Scientist: The target is a bacterial NAD(P)/FAD-dependent oxidoreductase with this sequence: MVVAPGIQLDWGKIKGLKETLGKNGVTSNYTFQTAPYTWECIKNTKSGNAIFTAPNTPIKCGGAPQKIMFLAGDYFLKHGLLGKVNVHFYSGGSRIFGVDKYEVALKKVYDRYQITPHFFHNLVEVDGPNKKAYFEDKEGTRHEVEFAMMHVTPPQSAPDFIKKSPLAIPDNPFGWVDVDKFTLQHNRYPNVFSLGDVASTPNAKTGAAVRKQAPVLVENLLHVMDGGSLTDKYNGYGSCPLVTGYGKLILAEFDYDNKPMETFPFNQAKERWSMWMLKKYVLPWMYWNKILKGTA

The starting design is an 88-residue minibinder: SARALLKKPIEALAELVRDLLDGIEATTDPAKRRLWKDTRRYLKRLIREHLRELGGDEEFEAEIFDVFVLSDDPDEDIEAVLARWRAR

Co-folded model of the target and the binder:
Amino acid sequence: MVVAPGIQLDWGKIKGLKETLGKNGVTSNYTFQTAPYTWECIKNTKSGNAIFTAPNTPIKCGGAPQKIMFLAGDYFLKHGLLGKVNVHFYSGGSRIFGVDKYEVALKKVYDRYQITPHFFHNLVEVDGPNKKAYFEDKEGTRHEVEFAMMHVTPPQSAPDFIKKSPLAIPDNPFGWVDVDKFTLQHNRYPNVFSLGDVASTPNAKTGAAVRKQAPVLVENLLHVMDGGSLTDKYNGYGSCPLVTGYGKLILAEFDYDNKPMETFPFNQAKERWSMWMLKKYVLPWMYWNKILKGTA
Amino acid sequence: SARALLKKPIEALAELVRDLLDGIEATTDPAKRRLWKDTRRYLKRLIREHLRELGGDEEFEAEIFDVFVLSDDPDEDIEAVLARWRAR
Repeated sequence: MVVAPGIQLDWGKIKGLKETLGKNGVTSNYTFQTAPYTWECIKNTKSGNAIFTAPNTPIKCGGAPQKIMFLAGDYFLKHGLLGKVNVHFYSGGSRIFGVDKYEVALKKVYDRYQITPHFFHNLVEVDGPNKKAYFEDKEGTRHEVEFAMMHVTPPQSAPDFIKKSPLAIPDNPFGWVDVDKFTLQHNRYPNVFSLGDVASTPNAKTGAAVRKQAPVLVENLLHVMDGGSLTDKYNGYGSCPLVTGYGKLILAEFDYDNKPMETFPFNQAKERWSMWMLKKYVLPWMYWNKILKGTA
Repeated sequence: SARALLKKPIEALAELVRDLLDGIEATTDPAKRRLWKDTRRYLKRLIREHLRELGGDEEFEAEIFDVFVLSDDPDEDIEAVLARWRAR
């Protein structure tokens, strides 16, 4: 059995968010319905705080909260609004990025857009009509922040039907499917395998990770079905295309240990327009012509 | 300039072609070498397809491709190729 239902977006864990999402300057690219509103918010913000959030949960596409912030920062810079508009990143995490090589490059981008990061700050409530957001720090102290606009990345977890199943990690609030991070076999059910966003693999939840996981899962599943042993291991490869402005990209590729694991011999520790072309043309071509054909 | 914007995708793809060649020559991993060779071939095809969209012929495509991939001074060499092409 292969289990890969994806993740769920826990909008309801932020008090007042559902009532104001899509209005009062409160938006998210994590729902199709409000994604167009995000650019309306950016274009209409002429002063005050532009706030971008990331939760303290694992998230799908770990670079996505910063991507929209950088595109907004690029807009404000090009329109002479930086200084009047103050860009803030409120993250439940501890740092800009987990891999030192790419974090050094991203710090320069933060300086360019004059972005103020706030770590260990989780969004817990939104008062949309009054344009106030409430963050909780690691000591449990509540912070009130006024905003002109806010982009919210919601908390994320396994779907509720997975959380209620025997497949989930016992006593884990996120409810991920409990698999071995190398073999993708369930730790308690030898005939159950999982991959993708729902799996307990401790890496970024990206399409690039799934593309590397799938051949390993299929190989191991087929051997188990034939009464054999596990013969393949996923190496923890993940990719995060960090869009830092219009036509600017840092392509992060790394393993479970946050060590760079770059596929090509490129300098990926800086913003390169060629990395945009790599993402646009080479990665899709490699997926269809190399990875899919290699799994036959 | 508008001219620079029109050729920027070709320059970006050619940058990757050059970096791949350097990597192919340096690596001792046969699987990486094969992947990088196949990728370089694909990028060369994309460059030719994009040059065709600019209205050039096969000779122009080959000359511009060689400038982006092989030249030590691509800005000067591009101007020479464009001058010959415009004179047609």

How does it sit?

Colleague: The structures and binding effects here all come from predicted complexes, with nothing measured. Two binder helices cover a largely hydrophobic patch, the target's residues 262 to 290. On the first, Lys8, Ala12, Leu13 and Leu16 lie along the target's Trp273, Ser274, Met277 and Leu278, while Glu15 and Asp19 form salt bridges with its Arg272. On the second, Trp36 meets the target loop at Thr263 to Pro265, and Thr39, Tyr42, Leu43 and Leu46 cover the target's Tyr281, Val282 and Trp285.

Scientist: What does Pro9→Asp + Trp36→Tyr + His50→Phe do?

Colleague: Predicted affinity rises. Pro9 only grazed the target, whereas Asp9 hydrogen-bonds to the target's Trp273 and rests against Met277. Tyr36 keeps the tryptophan's contacts, including a hydrogen bond to the target's Thr263 backbone. Phe50 reaches the target's Tyr281, where histidine had no steady contact. The binder's Lys32 also gains a hydrogen bond to the target's Glu262 backbone, though some loop packing is lost. Credit can't be divided among the mutations, and all three carry forward.

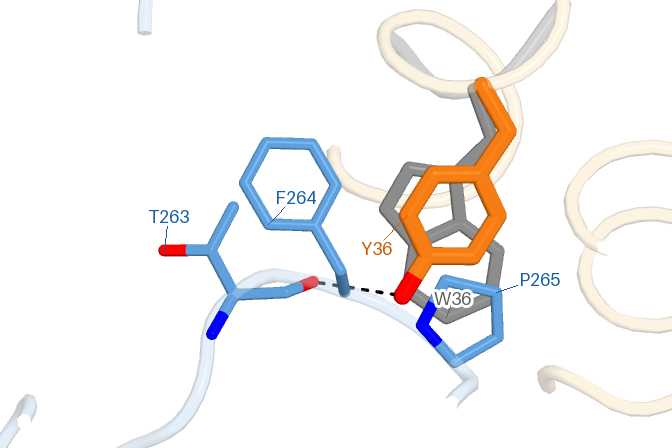
Trp36→Tyr beside the target's Thr263, Phe264 and Pro265, with the old side chain gray, the new one orange and target residues blue. The close-ups each come from a single predicted structure, whose polar contacts are dashed; the discussion ignores those that don't recur across predictions.

Scientist: And Leu16→Pro, in the first helix?

Colleague: Computed binding goes down sharply, and no reliable pose emerges. Leucine lay against the target's Phe266 and Ser274. Proline probably both removes that packing and distorts the helix, since it lacks a backbone amide hydrogen.

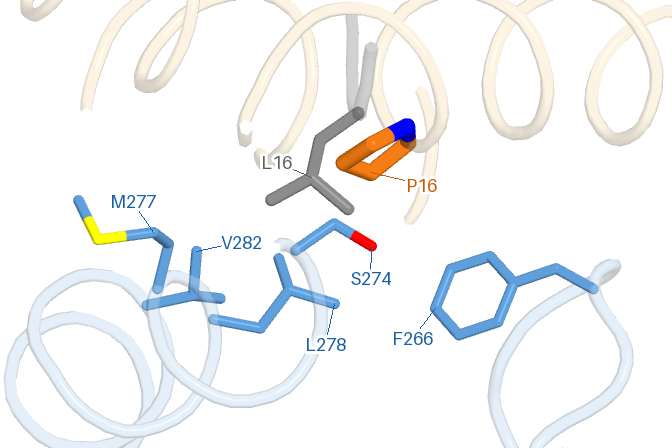
Leu16→Pro with the target's Phe266, Ser274, Met277 and Leu278.

Scientist: What about Leu16→Asn?

Colleague: It scores far below the best design so far. Asparagine still touches the target's Phe266 and Ser274, and even hydrogen-bonds to the Ser274 backbone. However, the binder's Lys32 and Tyr42 lose their hydrogen bonds to the target's backbone. A polar amide seems a poor substitute for leucine in these greasy surroundings.

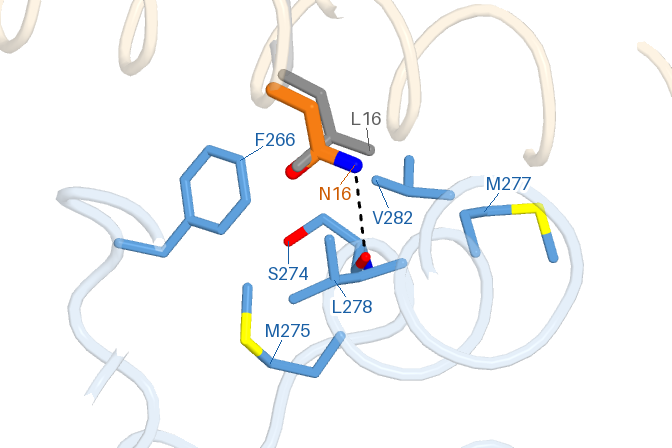
Leu16→Asn with the target's Phe266, Ser274 and Leu278.

Scientist: How does Thr39→Tyr fare, on the second helix?

Colleague: Predicted affinity falls. Threonine sat against the target's Val282 and Trp285. Tyrosine keeps Val282 but trades Trp285 for Phe264 and Met286, and both binder salt bridges to Arg272 disappear. The large ring may shift how the whole binder sits.

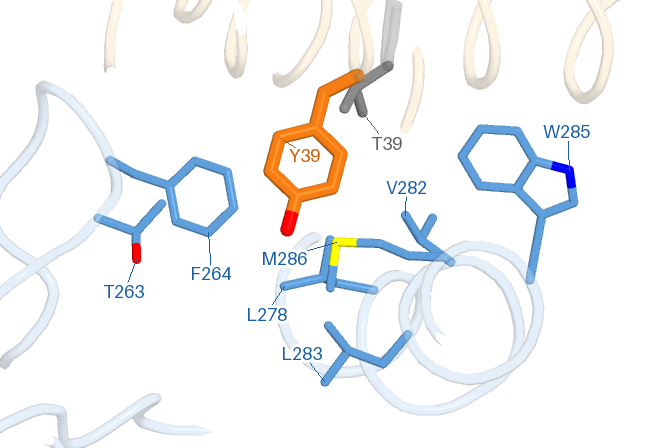
Thr39→Tyr among the target's Phe264, Val282, Trp285 and Met286.

Scientist: Take Lys32→Glu + Leu43→Glu + Phe50→Leu.

Colleague: That combination is predicted to be harmful. Glu32 loses lysine's hydrogen bond to the target's Glu262 backbone, Glu43 puts a charge against the nonpolar Val282 that leucine covered, and Leu50 hardly reaches Tyr281. Any of these could contribute, and a new salt bridge from the binder's Asp9 to the target's Lys280 doesn't compensate.

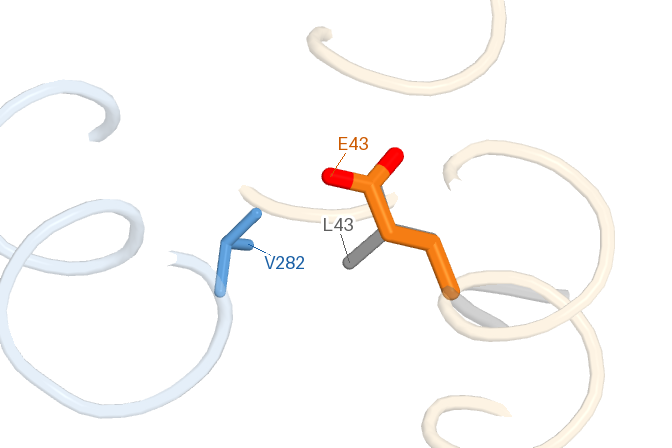
Leu43→Glu next to the target's Val282.

Scientist: What happens with Ala12→Phe + Leu20→Asn + Tyr42→Asn?

Colleague: Computed binding goes down steeply, leaving no trustworthy pose. Ala12 fitted against the target's Trp273 and Ser274, where a ring may be too bulky. Tyr42 lay on the target's Tyr281 and Trp285, which asparagine would cover poorly, while Leu20 only brushed the loop. Which change matters most is unresolved.

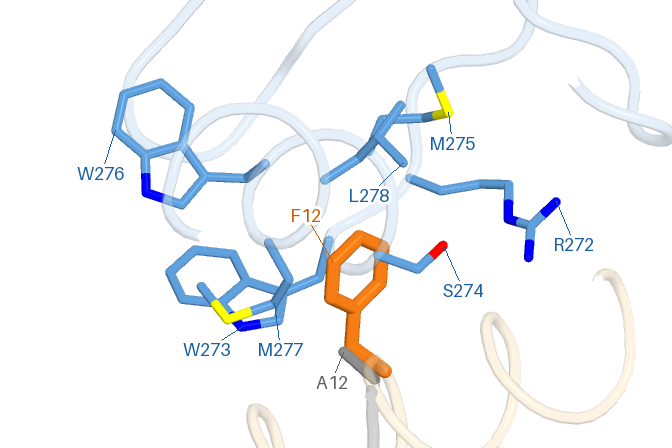
Ala12→Phe, laid onto the earlier design's pose, near the target's Trp273, Ser274 and Met277.

Scientist: And Leu16→His + Leu46→Ser + Phe50→Asn?

Colleague: This design scores far below the best so far, and its placement is uncertain. Leu16 met the target's Phe266 and Ser274, while Leu46 and Phe50 both met Tyr281. Making them all polar plausibly strips hydrophobic contact from both helices at once.

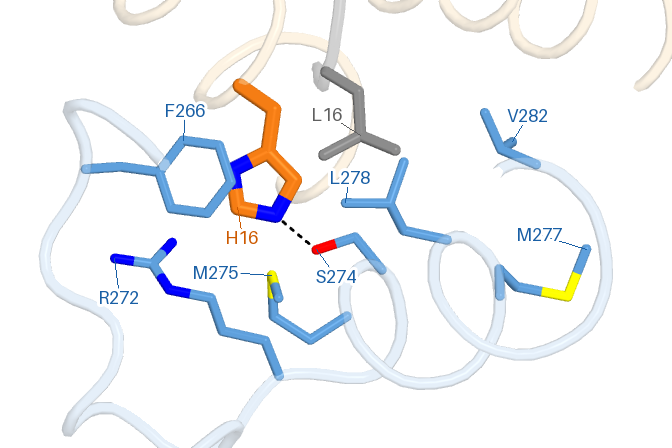
Leu16→His with the target's Phe266, Ser274 and Leu278.

Scientist: What comes of Glu15→Gly + Leu46→Ala + Phe50→Ile?

Colleague: Predicted affinity falls a long way, with no dependable pose. Glycine can't make Glu15's salt bridge to the target's Arg272 or its hydrogen bond to Ser274, and it tends to loosen helices. The smaller residues at 46 and 50 may also leave the target's Tyr281 exposed. These effects can't be separated.

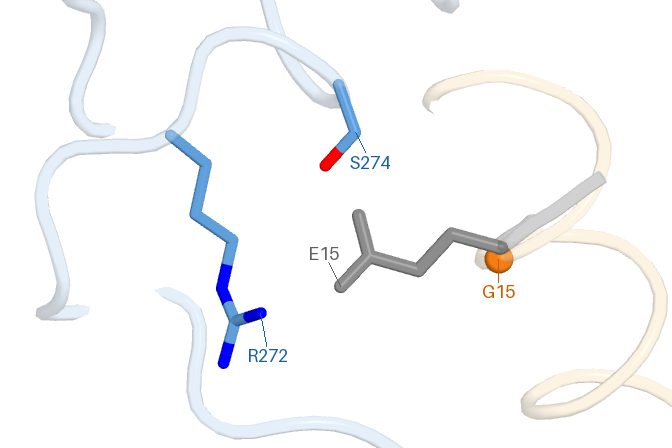
Glu15→Gly beside the target's Arg272 and Ser274.

Scientist: How about Arg40→Ala?

Colleague: The mutation is predicted to be helpful, and it carries forward. Neither residue touches the target steadily, so contacts don't explain the gain. Alanine might favor the binder's second helix, but that is conjecture.

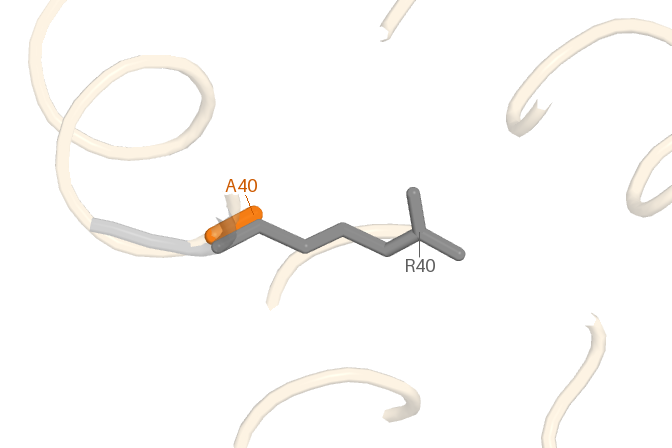
Arg40→Ala, with no target residue close enough to be drawn.

Scientist: What does Leu16→Phe + Tyr36→Phe + Tyr42→Met give?

Colleague: Computed binding goes down by a large margin. Phe16 keeps leucine's contacts and adds the target's Phe264 and Met275. But Phe36 and Met42 lose the tyrosines' hydrogen bonds to the target's Thr263 and Tyr281 backbones, and the binder's Glu15 loses its salt bridge. Crowding at 16 or the missing polar contacts could be responsible.

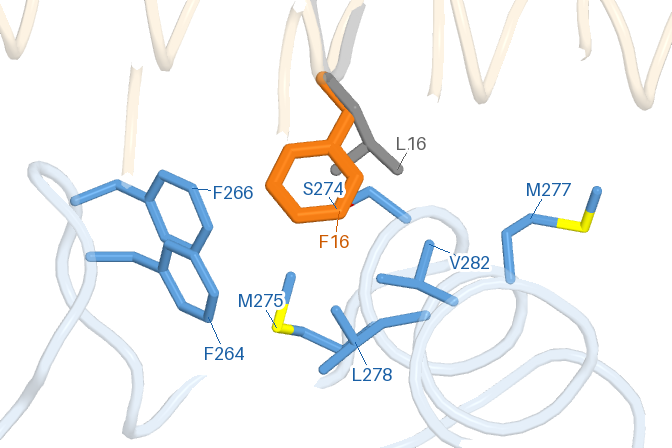
Leu16→Phe among the target's Phe264, Phe266, Ser274, Met275 and Leu278.

Scientist: And Thr39→Val?

Colleague: It is predicted to be harmless, with no real gain, so it isn't adopted here. Valine stays on the target's Val282 but lets go of Trp285. It has nearly threonine's shape, which suggests that size matters more at this position than the hydroxyl.

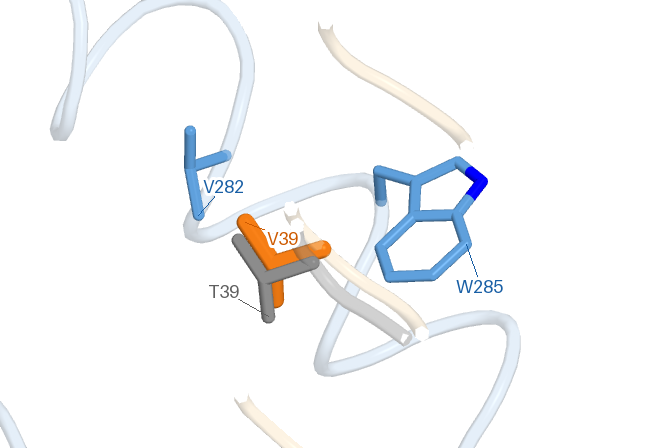
Thr39→Val near the target's Val282 and Trp285.

Scientist: What about Lys8→Arg + Thr39→Val + Trp85→His?

Colleague: That scores about level with the best design so far, which stays. Arg8 lies on the target's Trp273 as lysine did, and Val39 touches Val282 and Met286 in place of Val282 and Trp285. Position 85, on the binder's fourth helix, has no steady target contact either way.

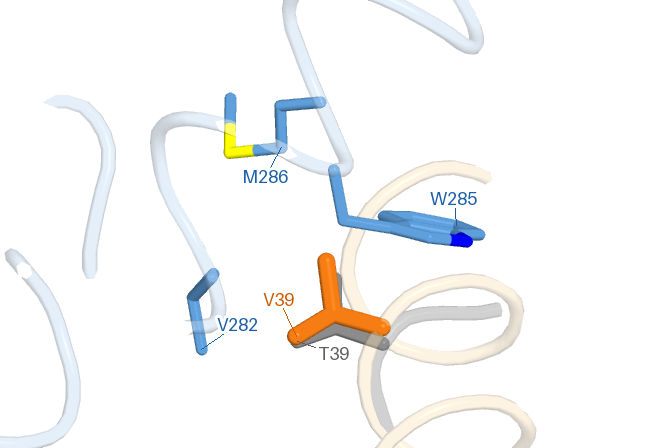
Thr39→Val with the target's Val282, Trp285 and Met286.

Scientist: How does Leu13→Phe do?

Colleague: Predicted affinity is essentially unchanged, so leucine stays. The ring keeps the target's Met277 and also reaches Tyr281, but the binder's Tyr42 stops packing on Tyr281 and Thr39 leaves Val282. The gain and losses may cancel.

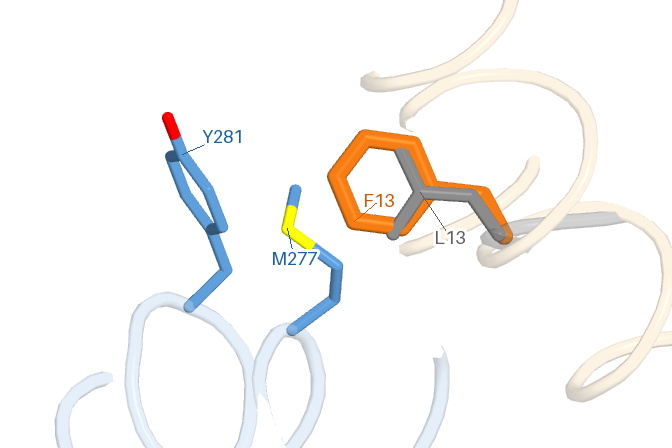
Leu13→Phe beside the target's Met277 and Tyr281.

Scientist: And Leu16→Ala?

Colleague: It is predicted to be very harmful. Leucine spanned the target's Phe266, Ser274 and Leu278, whereas alanine just skims Leu278. The binder's Thr39 and Tyr42 lose contacts too. Since alanine suits a helix, the likely cost is unfilled hydrophobic space.

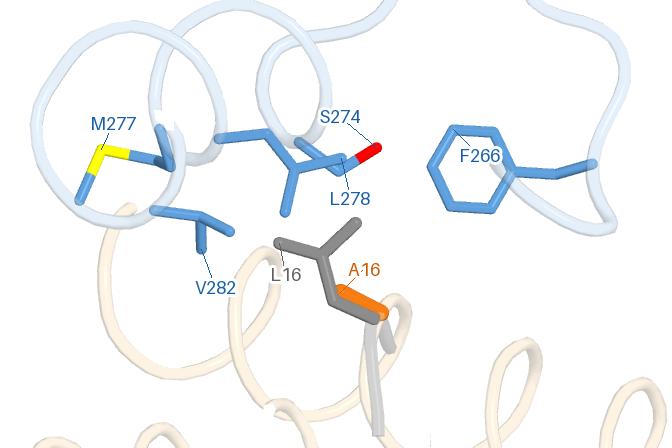
Leu16→Ala with the target's Phe266, Ser274 and Leu278.

Scientist: What happens with Lys8→Arg + Lys37→Phe + Thr39→Val?

Colleague: Computed binding goes up, and all three are kept. Arg8 retains the target's Trp273, Val39 retains Val282 and Trp285, and position 37 has no steady target contact before or after. The binder's Tyr42 even loses its hydrogen bond to the target, so contacts don't account for the improvement. Lys37→Phe distinguishes this design from the earlier one with Arg8 and Val39, but that one also had His85, so its role isn't isolated.

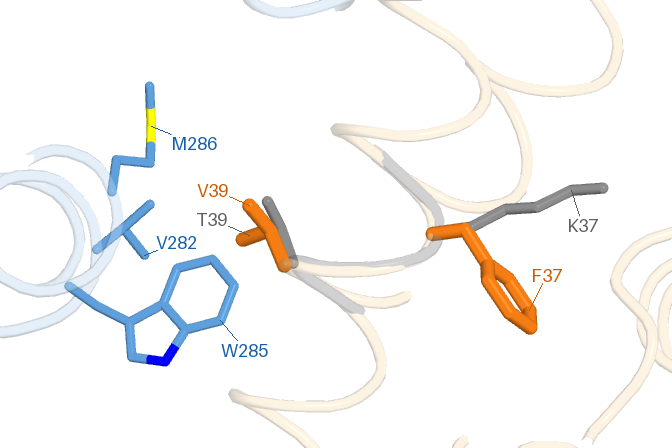
Thr39→Val and Lys37→Phe, with the target's Val282, Trp285 and Met286.

Scientist: Which design is best overall?

Colleague: That last one, which combines Lys8→Arg + Pro9→Asp + Trp36→Tyr + Lys37→Phe + Thr39→Val + Arg40→Ala + His50→Phe. It scores far above the start, with a confidently predicted interface. Its sequence is: SARALLKRDIEALAELVRDLLDGIEATTDPAKRRLYFDVARYLKRLIREFLRELGGDEEFEAEIFDVFVLSDDPDEDIEAVLARWRAR

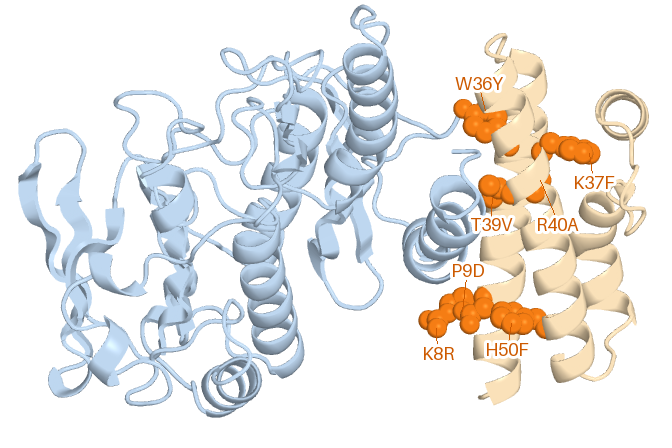
The final complex, with the target pale blue, the binder pale orange and side chains that differ from the start as orange spheres.

Scientist: So what does this target want from a binder?

Colleague: The predictions favor a well-fitted hydrophobic center with polar contacts around it. The clearest case is leucine at binder position 16, against the target's Phe266, Ser274 and Leu278. Position 39 suits a compact threonine or valine over the target's Val282 and Trp285, while 13 accepts leucine or phenylalanine.

With less certainty, because the evidence comes from combined mutations or modelled contacts, they favor a small residue at 12, leucine at 43, and Tyr42, Leu46 and Phe50 around the target's Tyr281. Around the edge, they favor Glu15 and Asp19 facing the target's Arg272, Asp9 at its Trp273, Asp38 at its Lys290, and Lys32 and Tyr36 bonding to its loop backbone.

They disfavor proline, asparagine or alanine at 16, a bulky ring at 39, and combinations that shrink the hydrophobic side chains or make them polar.